An arginine and a glutamate, two positions apart on one strand, place opposite charges side by side on the target, the Rho-binding antiterminator from Cyanophyceae. The binder facing them is an antibody Fv.

Target sequence: MDDYRLVDCGFHDQLEALSTLRQTCQITYRNVVKESVAEELVEVRTQIIDVYAANKADFLKLSDGTEIRLDRLLSVDGKPICFTQA

Starting binder: VH: QVQLVQSGAEVKKPGASVKLSCKASGYTFTNSLFNWVRQAPGQGLEWIGRIDPFDGETSYAQKFQGRATLTADESTSTAYMELSSLRSEDTAVYFCARRLLTNEPGIREYWGQGTLVTVSS VL: DIQMTQSPSSLSASVGDRVTITCRASQSIEIFLNWYQQKPGKAPKLLIYAASFLGSGVPSRFSGSGSGTDFTLTISSLQPEDFATYYCQQHFEGPWTFGQGTKVEIK

In silico complex, binder last:
């Protein structure tokens, strides 16, 4: 079980802008649903179709239906994920 | 199946320009970036820049800003790097590289075979 | 620019040895560090992405660790095909920069 880390407001705003514009972007993220094996990375060129909150965490939804908790992102368009300070 | 085939070796004089090609096959040309990296004889690797063939956006290392120009031609599936005002320290093997961006797990990266550029008087 | 410093610059080892190579960044790059293998006359090959994730098809004897400024590449049991030069590379921010390389030679 993994505690959610809050993503920086500016980075979150960038994700919402990409979603609103349906702008194609490159996303690298951790595949955290695999049990008992090392995490695997996925790197994809896609569109974000939604950014939403659920269960005290923020998520994005990709055009293929994939849903990603924001703190599992590594980068978007080559820009590293940014977290809030305590 | 995925291949990056680079143009042949070049010999140039100082002050000249060179334009290198990187022909891609086996993967959608516009779906991932092309990175360019060089390696001088007996030296380490140095990043030059990248181009997104989807929209032509480029980014360059500051050292190459104004001298390097990256372009991409979807109709021929070829990425190009032009370097102007050549000096002897530009003698190097120049590589192109790209990653496959798929929804499958795992990071896959492919490199061309490299092109030697020799700059001498 | 973020400077990447590798150590050692070279080492001699025998088949079967455990080999450790280190890389230090001049500022925090979080986990955004790759490791490459390069053999003479060949293009570099991606071994490790983002500090610890194996590239596709890379043997499990290779592993990476670290975060922030200090990173390690480990080869658990050196094989004949592993004699090469190894480079770390940061992809935290542009320009992407490489370490000077570590040459692993046969003893």
């Amino acid at each position: 079980m993994d505690d959610y880390r809050l993503v920086d407001c500016g980075f979150h705003d960038q994700l919402e802008a990409l979603s609103t514009l349906r702008q194609t972007c490159q996303i690298t993220y951790r595949n955290v649903v695999k049990e008992s094996v090392a995490e695997e990375l996925v790197e994809v060129r896609t569109q974000i179709i939604d950014v939403y909150a659920a269960n005290k965490a923020d998520f994005l939804k990709l055009s293929d239906g994939t849903e990603i908790r924001l703190d599992r992102l590594l980068s978007v368009d080559g820009k590293p994920i940014c977290f809030t300070q305590a | 199946q995925v291949q990056l085939v680079q143009s042949g070796a070049e010999v140039k004089k100082p002050g000249a320009s060179v334009k290198l090609s990187c022909k891609a096959s086996g993967y959608t040309f516009t779906n991932s970036l092309f990175n360019w990296v060089r390696q001088a004889p007996g030296q380490g690797l140095e990043w030059i820049g990248r181009i997104d063939p989807f929209d032509g956006e480029t980014s360059y290392a500051q050292k190459f800003q104004g001298r390097a120009t990256l372009t991409a031609d979807e109709s021929t599936s070829t990425a190009y790097m032009e370097l102007s005002s050549l000096r002897s320290e530009d003698t190097a093997v120049y590589f192109c590289a790209r990653r496959l961006l798929t929804n499958e797990p795992g990071i896959r990266e492919y490199w061309g075979q490299g092109t030697l550029v020799t700059v001498s008087s | 620019d973020i400077q990447m410093t590798q150590s050692p610059s070279s080492l001699s080892a025998s088949v079967g040895d455990r080999v450790t190579i280190t890389c230090r960044a001049s500022q925090s790059i979080e986990i955004f560090l790759n490791w490459y293998q390069q053999k003479p006359g060949k293009a570099p090959k991606l071994l490790i992405y983002a500090a610890s994730f194996l590239g596709s098809g890379v043997p499990s004897r290779f592993s990476g660790s670290g975060s922030g400024t200090d990173f390690t590449l480990t080869i658990s049991s050196l094989q004949p095909e592993d004699f090469a030069t190894y480079y770390c590379q940061q992809h935290f921010e542009g320009p992407w920069t490489f370490g000077q390389g570590t040459k692993v030679e046969i003893k």

Binder residues are marked HC (heavy chain) or LC (light chain) and numbered sequentially along each chain; unmarked residues belong to the target. Each design modifies the baseline, the best binder so far. All structures and binding effects are computed estimates, untested by experiment.

## Design 1

HC Ser32 in CDR-H1 grazes Arg45, while HC Asp52 in CDR-H2 forms a salt bridge with it. Does HC Ser32Trp with HC Asp52Tyr improve predicted binding, or is it a liability?

Result: It is a severe predicted liability, leaving no reliable binding geometry. Losing the charge pair while crowding Arg45 with aromatic rings is a plausible cause.

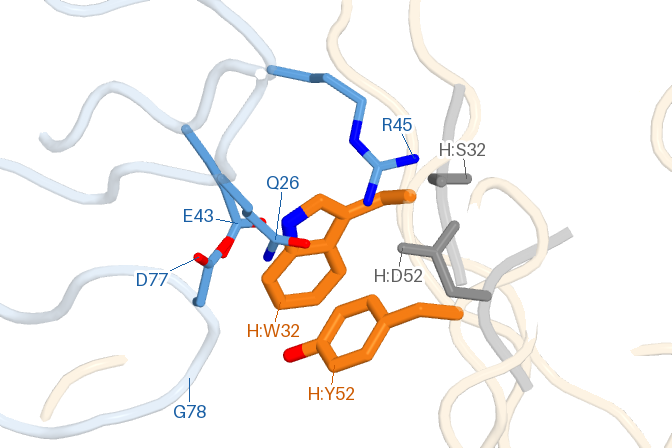
HC Asp52Tyr and HC Ser32Trp are overlaid near Gln26, Arg45 and Asp77, with old side chains gray, new ones orange and target residues blue. Here and below, any dashes link polar atoms that lie close in one sampled model; a bond that most other predictions lack is treated as absent in the text.

## Design 2

In CDR-H1, HC Ser32 brushes Arg45, and HC Leu33 brushes Gln26 and Arg45. HC Thr102 in CDR-H3 shares a backbone hydrogen bond with Glu43. Is modeled binding worse or better with HC Ser32Thr, HC Leu33Tyr and HC Thr102Pro?

Result: Far worse, and the binder cannot be placed reliably. Proline may distort the loop, or tyrosine may crowd the interface.

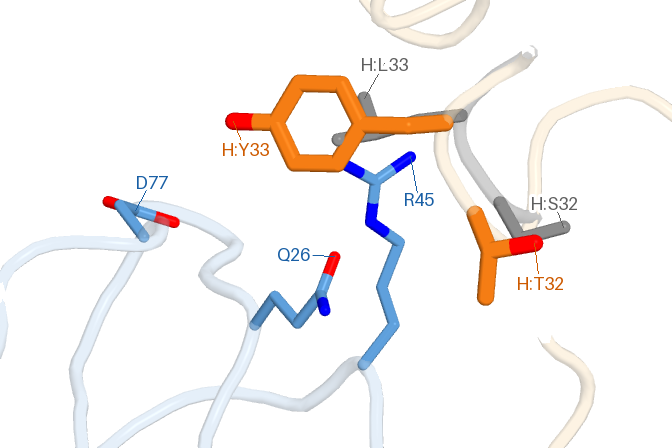
HC Leu33Tyr and HC Ser32Thr are overlaid beside Gln26, Arg45 and Asp77.

## Design 3

In CDR-H3, HC Glu104 grazes Val42, and HC Gly106 hydrogen-bonds to Leu41, backbone to backbone. LC Phe53 in CDR-L2 rests against Arg30, Glu39 and Leu41. Do HC Glu104Asp, HC Gly106Asn and LC Phe53Leu damage the interface?

Result: Yes, predicted binding suffers greatly. The new contacts are uncertain, but replacing glycine may strain the backbone pairing, and leucine offers less surface than phenylalanine.

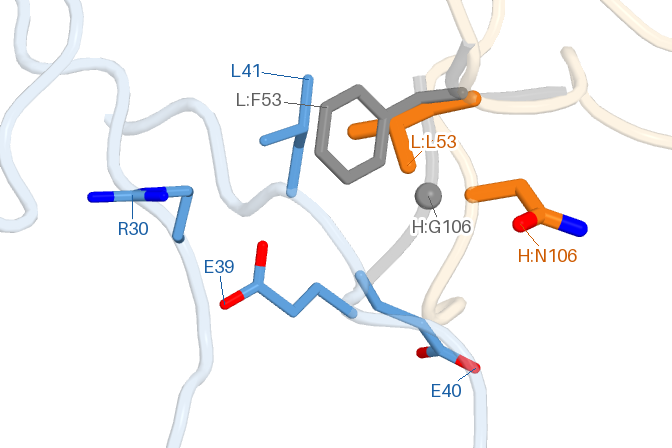
LC Phe53Leu and HC Gly106Asn are superimposed near Arg30, Glu39 and Leu41.

## Design 4

HC Ile107 in CDR-H3 lies against Leu41 and Glu43, and LC Ala50 in CDR-L2 just reaches Leu74. Would HC Ile107Tyr with LC Ala50Leu make a stronger or a weaker candidate?

Result: Much weaker, by prediction, with no dependable fit. Both side chains grow, perhaps beyond the space available.

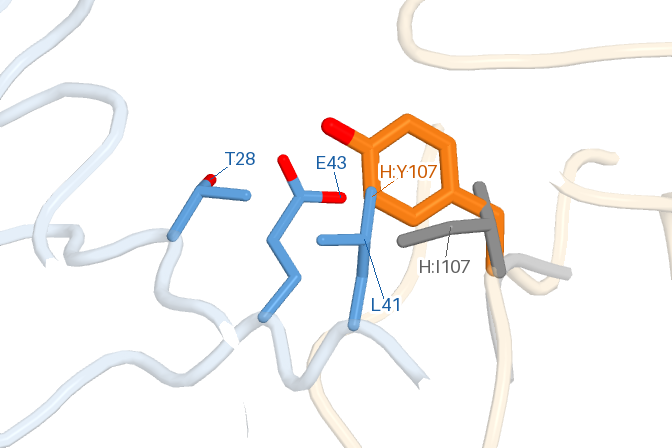
HC Ile107Tyr is overlaid beside Thr28, Leu41 and Glu43.

## Design 5

HC Arg99 in CDR-H3 lies against Glu43 in a salt bridge, while HC Gly106 pairs with the Leu41 backbone. Are HC Arg99Phe and HC Gly106Ala likely to reinforce the interaction?

Result: No, the modeled interaction is badly undermined and loses its defined arrangement. Phenylalanine cannot complement the charge of Glu43, which probably matters, though the alanine may contribute.

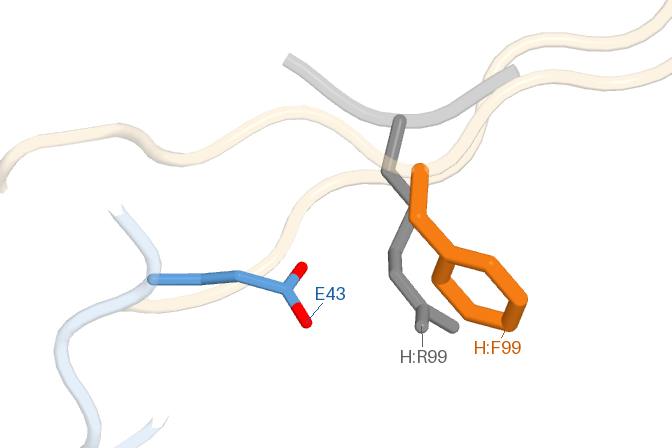
HC Arg99Phe is overlaid next to Glu43.

## Design 6

HC Leu33 lightly touches Gln26 and Arg45. In CDR-H3, HC Asn103 skims Val42 and Val44, and HC Pro105 sits against Glu40. Should the combination of HC Leu33Phe, HC Asn103Lys and HC Pro105Gly be avoided?

Result: Yes, predicted binding drops sharply, and no credible complex emerges. Trading rigid proline for flexible glycine may loosen the loop, but the three effects cannot be separated.

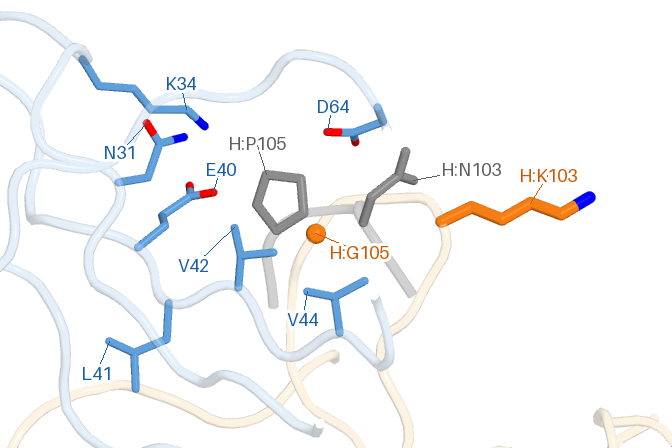
HC Pro105Gly and HC Asn103Lys are superimposed near Glu40, Val42 and Val44.

## Design 7

HC Asp55 in CDR-H2 has no lasting target contact, and HC Asn103 skims Val42 and Val44. Does HC Asp55Thr with HC Asn103Thr improve binding, or is it a liability?

Result: It improves predicted binding, and both substitutions enter the baseline. HC Thr55 grazes Gln23 and Arg45, and HC Thr103 grazes Val44. HC Leu33 now nestles against Gln26 and gains a backbone hydrogen bond to it, while the backbone bond to Arg45 shifts from HC Thr30 to HC Asn31. HC Thr102 loses its bond to Glu43, and LC Phe92 its packing against Pro80. The threonines touch so little that the benefit may be indirect.

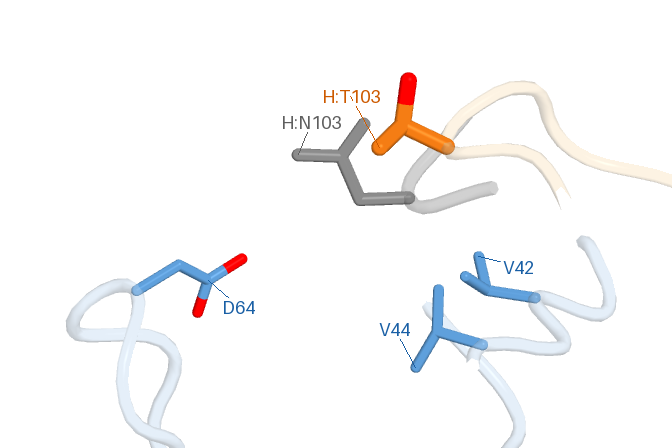
HC Asn103Thr appears with Val42, Val44 and Asp64.

## Design 8

In CDR-H3, HC Arg99 pairs with Glu43, HC Leu101 covers Gln26, Glu43 and Arg45, and HC Gly106 bonds to Leu41. Is binding worse or better with HC Arg99Leu, HC Leu101Tyr and HC Gly106Ala?

Result: Far worse in the prediction, which cannot position the binder. The lost charge and added bulk may both disturb this loop's fit along the target strand.

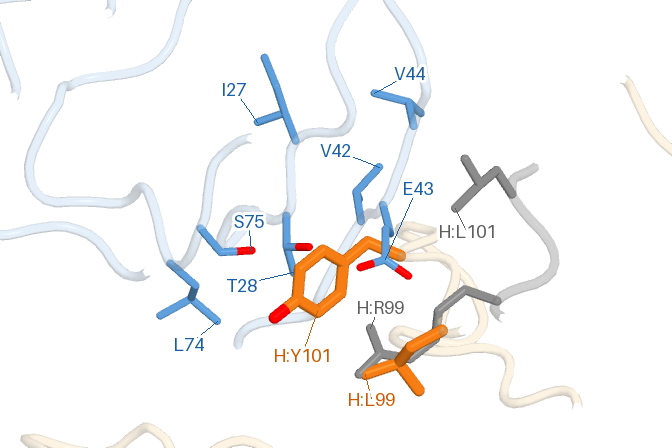
HC Leu101Tyr and HC Arg99Leu are overlaid near Thr28, Glu43 and Val44.

## Design 9

HC Leu33 contacts Gln26 and Asp77, with a backbone hydrogen bond to the former, and HC Thr103 brushes Val44. Do HC Leu33Gly and HC Thr103Ser damage the interface?

Result: Yes, computed binding suffers heavily, with no trustworthy placement. Both side chains shrink, possibly sacrificing packing and loop rigidity.

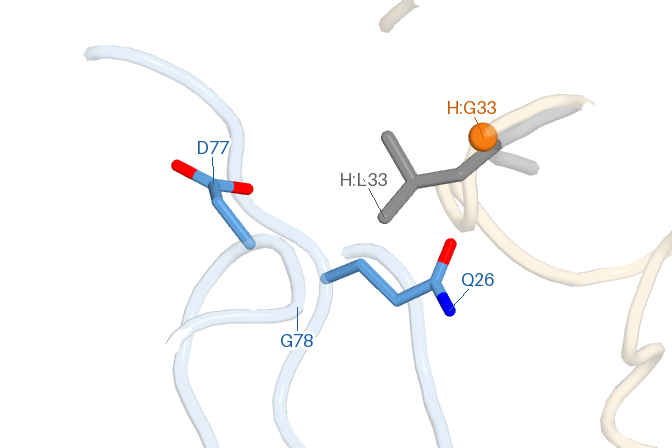
HC Leu33Gly is superimposed beside Gln26, Asp77 and Gly78.

## Design 10

LC Gly94 in CDR-L3 makes no consistent contact with the target. Would LC Gly94Pro be a stronger or a weaker candidate?

Result: Stronger, the modeling suggests, and it joins the baseline. The proline likewise has no regular partner, and HC Phe54 loses its packing against Arg45, so contacts do not explain the gain. Proline may stiffen the loop in a useful shape.

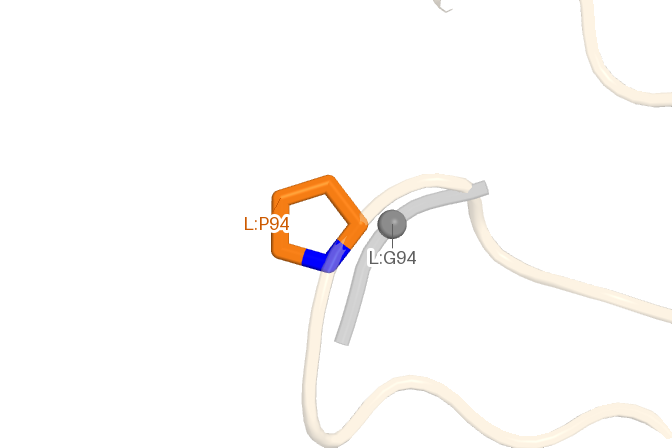
LC Gly94Pro appears with no target residue close enough to draw.

## Design 11

HC Asp52 pairs with Arg45 near the like-charged Asp77, and HC Thr55 rests on Gln23. LC Glu30 in CDR-L1 forms a salt bridge with Arg5. Are HC Asp52Glu, HC Thr55Leu and LC Glu30Asp likely to reinforce the interaction?

Result: No, it is predicted to be severely undermined, with the contacts unresolved. Every charge is preserved, so altered salt-bridge reach or the bulkier leucine may be responsible.

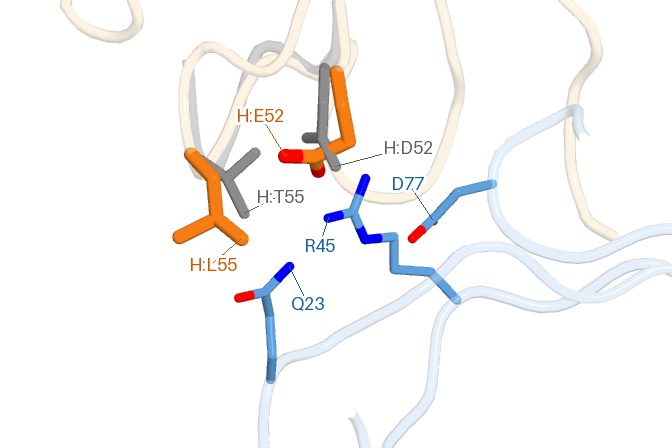
HC Thr55Leu and HC Asp52Glu are overlaid near Gln23, Arg45 and Asp77.

## Design 12

HC Arg99 pairs with Glu43. LC Phe32 in CDR-L1 covers Leu74, Pro80 and Ile81, and LC Ala50 grazes Leu74. Should the combination of HC Arg99Tyr, LC Phe32Tyr and LC Ala50Gly be avoided?

Result: Yes, expected binding falls steeply, and the binder's position becomes uncertain. Removing the salt bridge is a likely cause, and a hydroxyl may also suit the hydrophobic patch poorly.

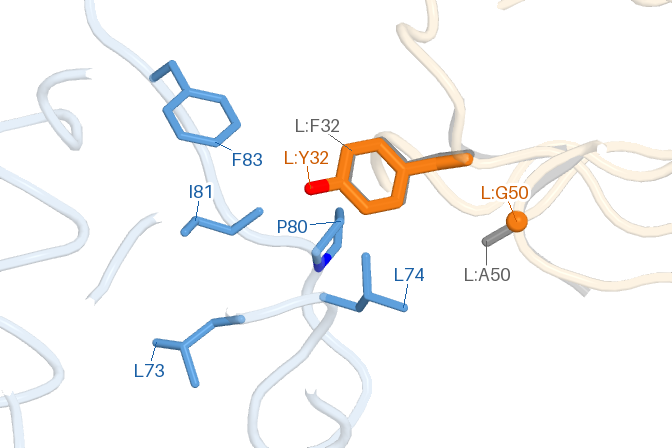
LC Phe32Tyr and LC Ala50Gly are superimposed beside Leu74, Pro80 and Ile81.

## Design 13

HC Arg99 meets Glu43 through both packing and charge. Does HC Arg99Trp alone improve binding, or is it a liability?

Result: It is a major predicted liability, yielding no convincing complex. This design isolates the position: a bulky neutral ring apparently cannot replace a flexible, positive side chain opposite Glu43.

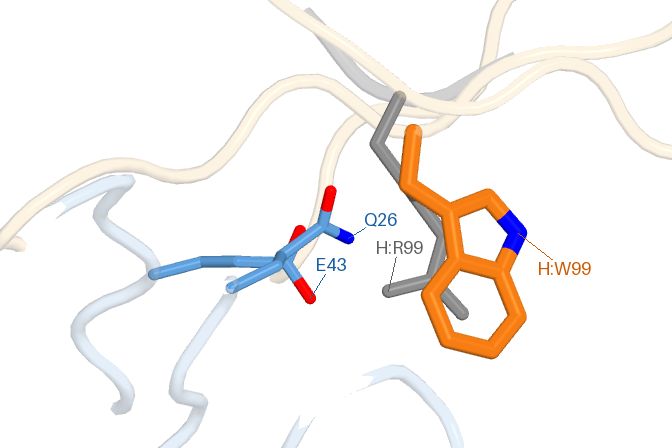
HC Arg99Trp is overlaid near Gln26 and Glu43.

## Design 14

HC Arg50 in CDR-H2 lies against Gly78 and hydrogen-bonds to its backbone, while HC Gly106 pairs with Leu41. Is binding worse or better with HC Arg50Gln and HC Gly106Ile?

Result: Much worse, as modeled, with no settled orientation. Glutamine may be too short to replace arginine, and branched isoleucine may resist a backbone shape that glycine allows.

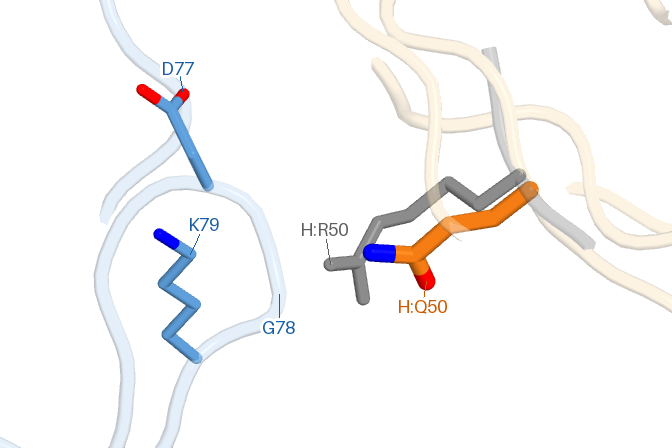
HC Arg50Gln is overlaid beside Asp77, Gly78 and Lys79.

## Design 15

HC Asn31 in CDR-H1 holds Arg45 through a backbone hydrogen bond, and HC Asp52 holds it through a salt bridge near Asp77. Do HC Asn31Tyr and HC Asp52Glu damage the interface?

Result: Yes, predicted binding suffers badly, leaving no reliable contacts to read. As in Design 11, the longer glutamate may misplace its charge, though neither design tests it alone.

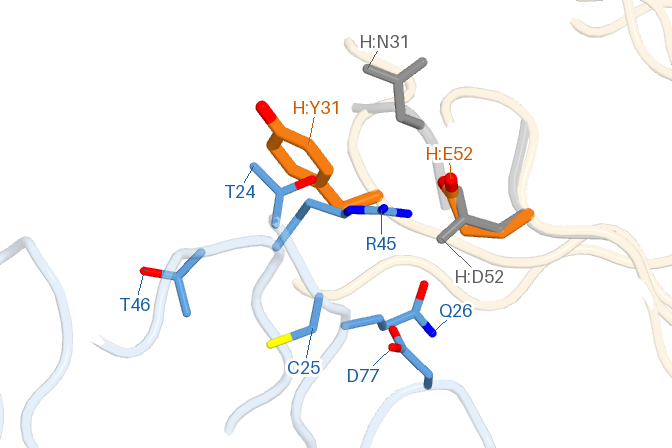
HC Asn31Tyr and HC Asp52Glu are superimposed near Gln26, Arg45 and Asp77.

## Design 16

HC Thr30 in CDR-H1 grazes Arg45, HC Thr102 brushes Glu43 and Val44, and LC His91 in CDR-L3 just reaches Pro80. Would HC Thr30Gln, HC Thr102Ser and LC His91Trp make a stronger or a weaker candidate?

Result: Stronger, by prediction, and all three enter the baseline. HC Gln30 makes a backbone hydrogen bond to Arg45, HC Ser102 restores the backbone pairing with Glu43, and LC Trp91 spreads over Ser75 and Pro80.

Elsewhere, HC Arg50 and HC Asp52 gain hydrogen bonds to Gln26, and HC Phe54 again lies against Arg45. HC Leu33 gives up its Gln26 bond and Asp77 packing, and HC Arg50 its Gly78 bond. The larger ring and the added hydrogen bonds plausibly help, but no single substitution can be credited.

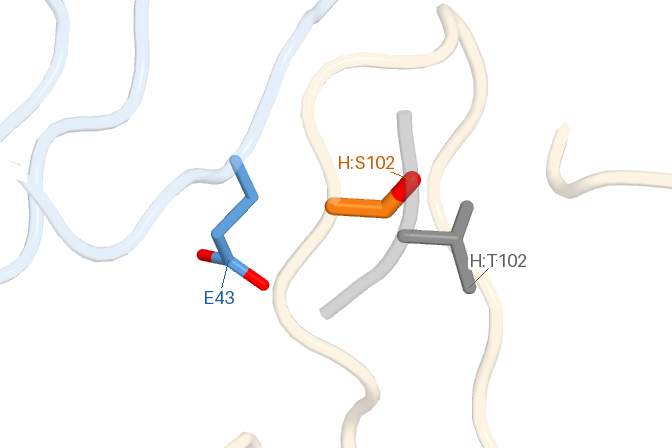
HC Thr102Ser appears beside Glu43.

## Design 17

HC Thr55 now lacks a stable target contact, HC Leu100 in CDR-H3 grazes Glu43, and LC Trp91 covers Ser75 and Pro80. Are HC Thr55Asp, HC Leu100Pro and LC Trp91Phe likely to reinforce the interaction?

Result: No, the computed interaction is greatly weakened and poorly defined. Proline may bend CDR-H3 between two contacting residues, while the smaller ring may cover less of the target.

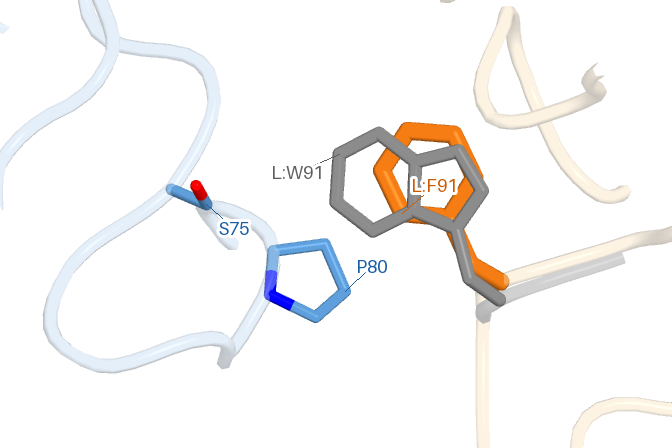
LC Trp91Phe appears with Ser75 and Pro80.

## Design 18

HC Pro105 in CDR-H3 rests against Glu40 and Val42. Should HC Pro105Leu be avoided?

Result: Yes, predicted binding drops sharply, with no clear docking arrangement. Since leucine is also nonpolar, proline's compact shape and backbone constraint probably matter, consistent with the glycine in Design 6.

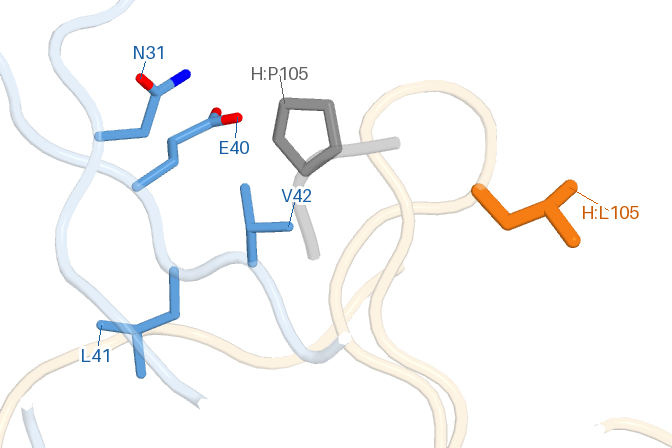
HC Pro105Leu is overlaid near Glu40, Leu41 and Val42.

## What the target favors

Design 16 is the best overall, with far better predicted binding than the start and an interface modeled with moderate confidence. It carries HC Thr30Gln, HC Asp55Thr, HC Thr102Ser, HC Asn103Thr, LC His91Trp and LC Gly94Pro.

Final binder: VH: QVQLVQSGAEVKKPGASVKLSCKASGYTFQNSLFNWVRQAPGQGLEWIGRIDPFTGETSYAQKFQGRATLTADESTSTAYMELSSLRSEDTAVYFCARRLLSTEPGIREYWGQGTLVTVSS VL: DIQMTQSPSSLSASVGDRVTITCRASQSIEIFLNWYQQKPGKAPKLLIYAASFLGSGVPSRFSGSGSGTDFTLTISSLQPEDFATYYCQQWFEPPWTFGQGTKVEIK

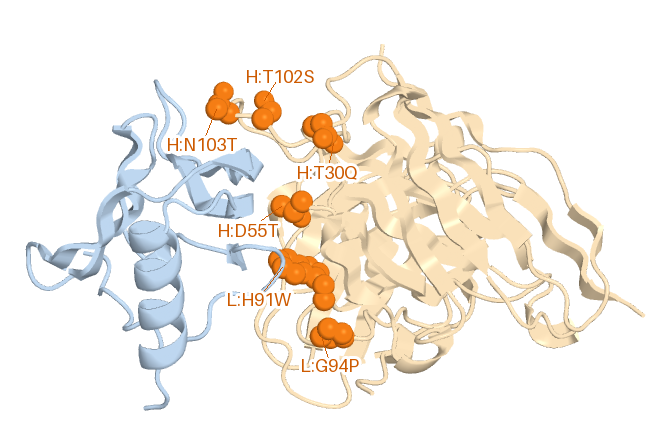
The final complex shows the target in pale blue, the binder in pale orange and side chains changed from the start as orange spheres.

The predictions favor matching both charges on the target strand: arginine at HC 99 for Glu43, and a short aspartate at HC 52 for Arg45. Around them, HC Phe54 and HC Leu101 supply nonpolar packing, HC Gln30 bonds to Arg45, and HC Leu33 and HC Arg50 engage Gln26.

They also favor a CDR-H3 that pairs with the target backbone through small residues, HC Ser102 and HC Gly106, supported by rigid HC Pro105 and aliphatic HC Ile107. Light-chain aromatics complete the interface: LC Phe32 and LC Trp91 around Pro80, and LC Tyr49 and LC Phe53 on Leu41. Proline at LC 94 appears to help indirectly.

The clearest substitutions to avoid, by prediction, are HC Arg99Trp and HC Pro105Leu. Designs with several substitutions also argue, less directly, against other neutral residues at HC 99, larger ones at HC 52 or HC 106, and new prolines at HC 100 or HC 102.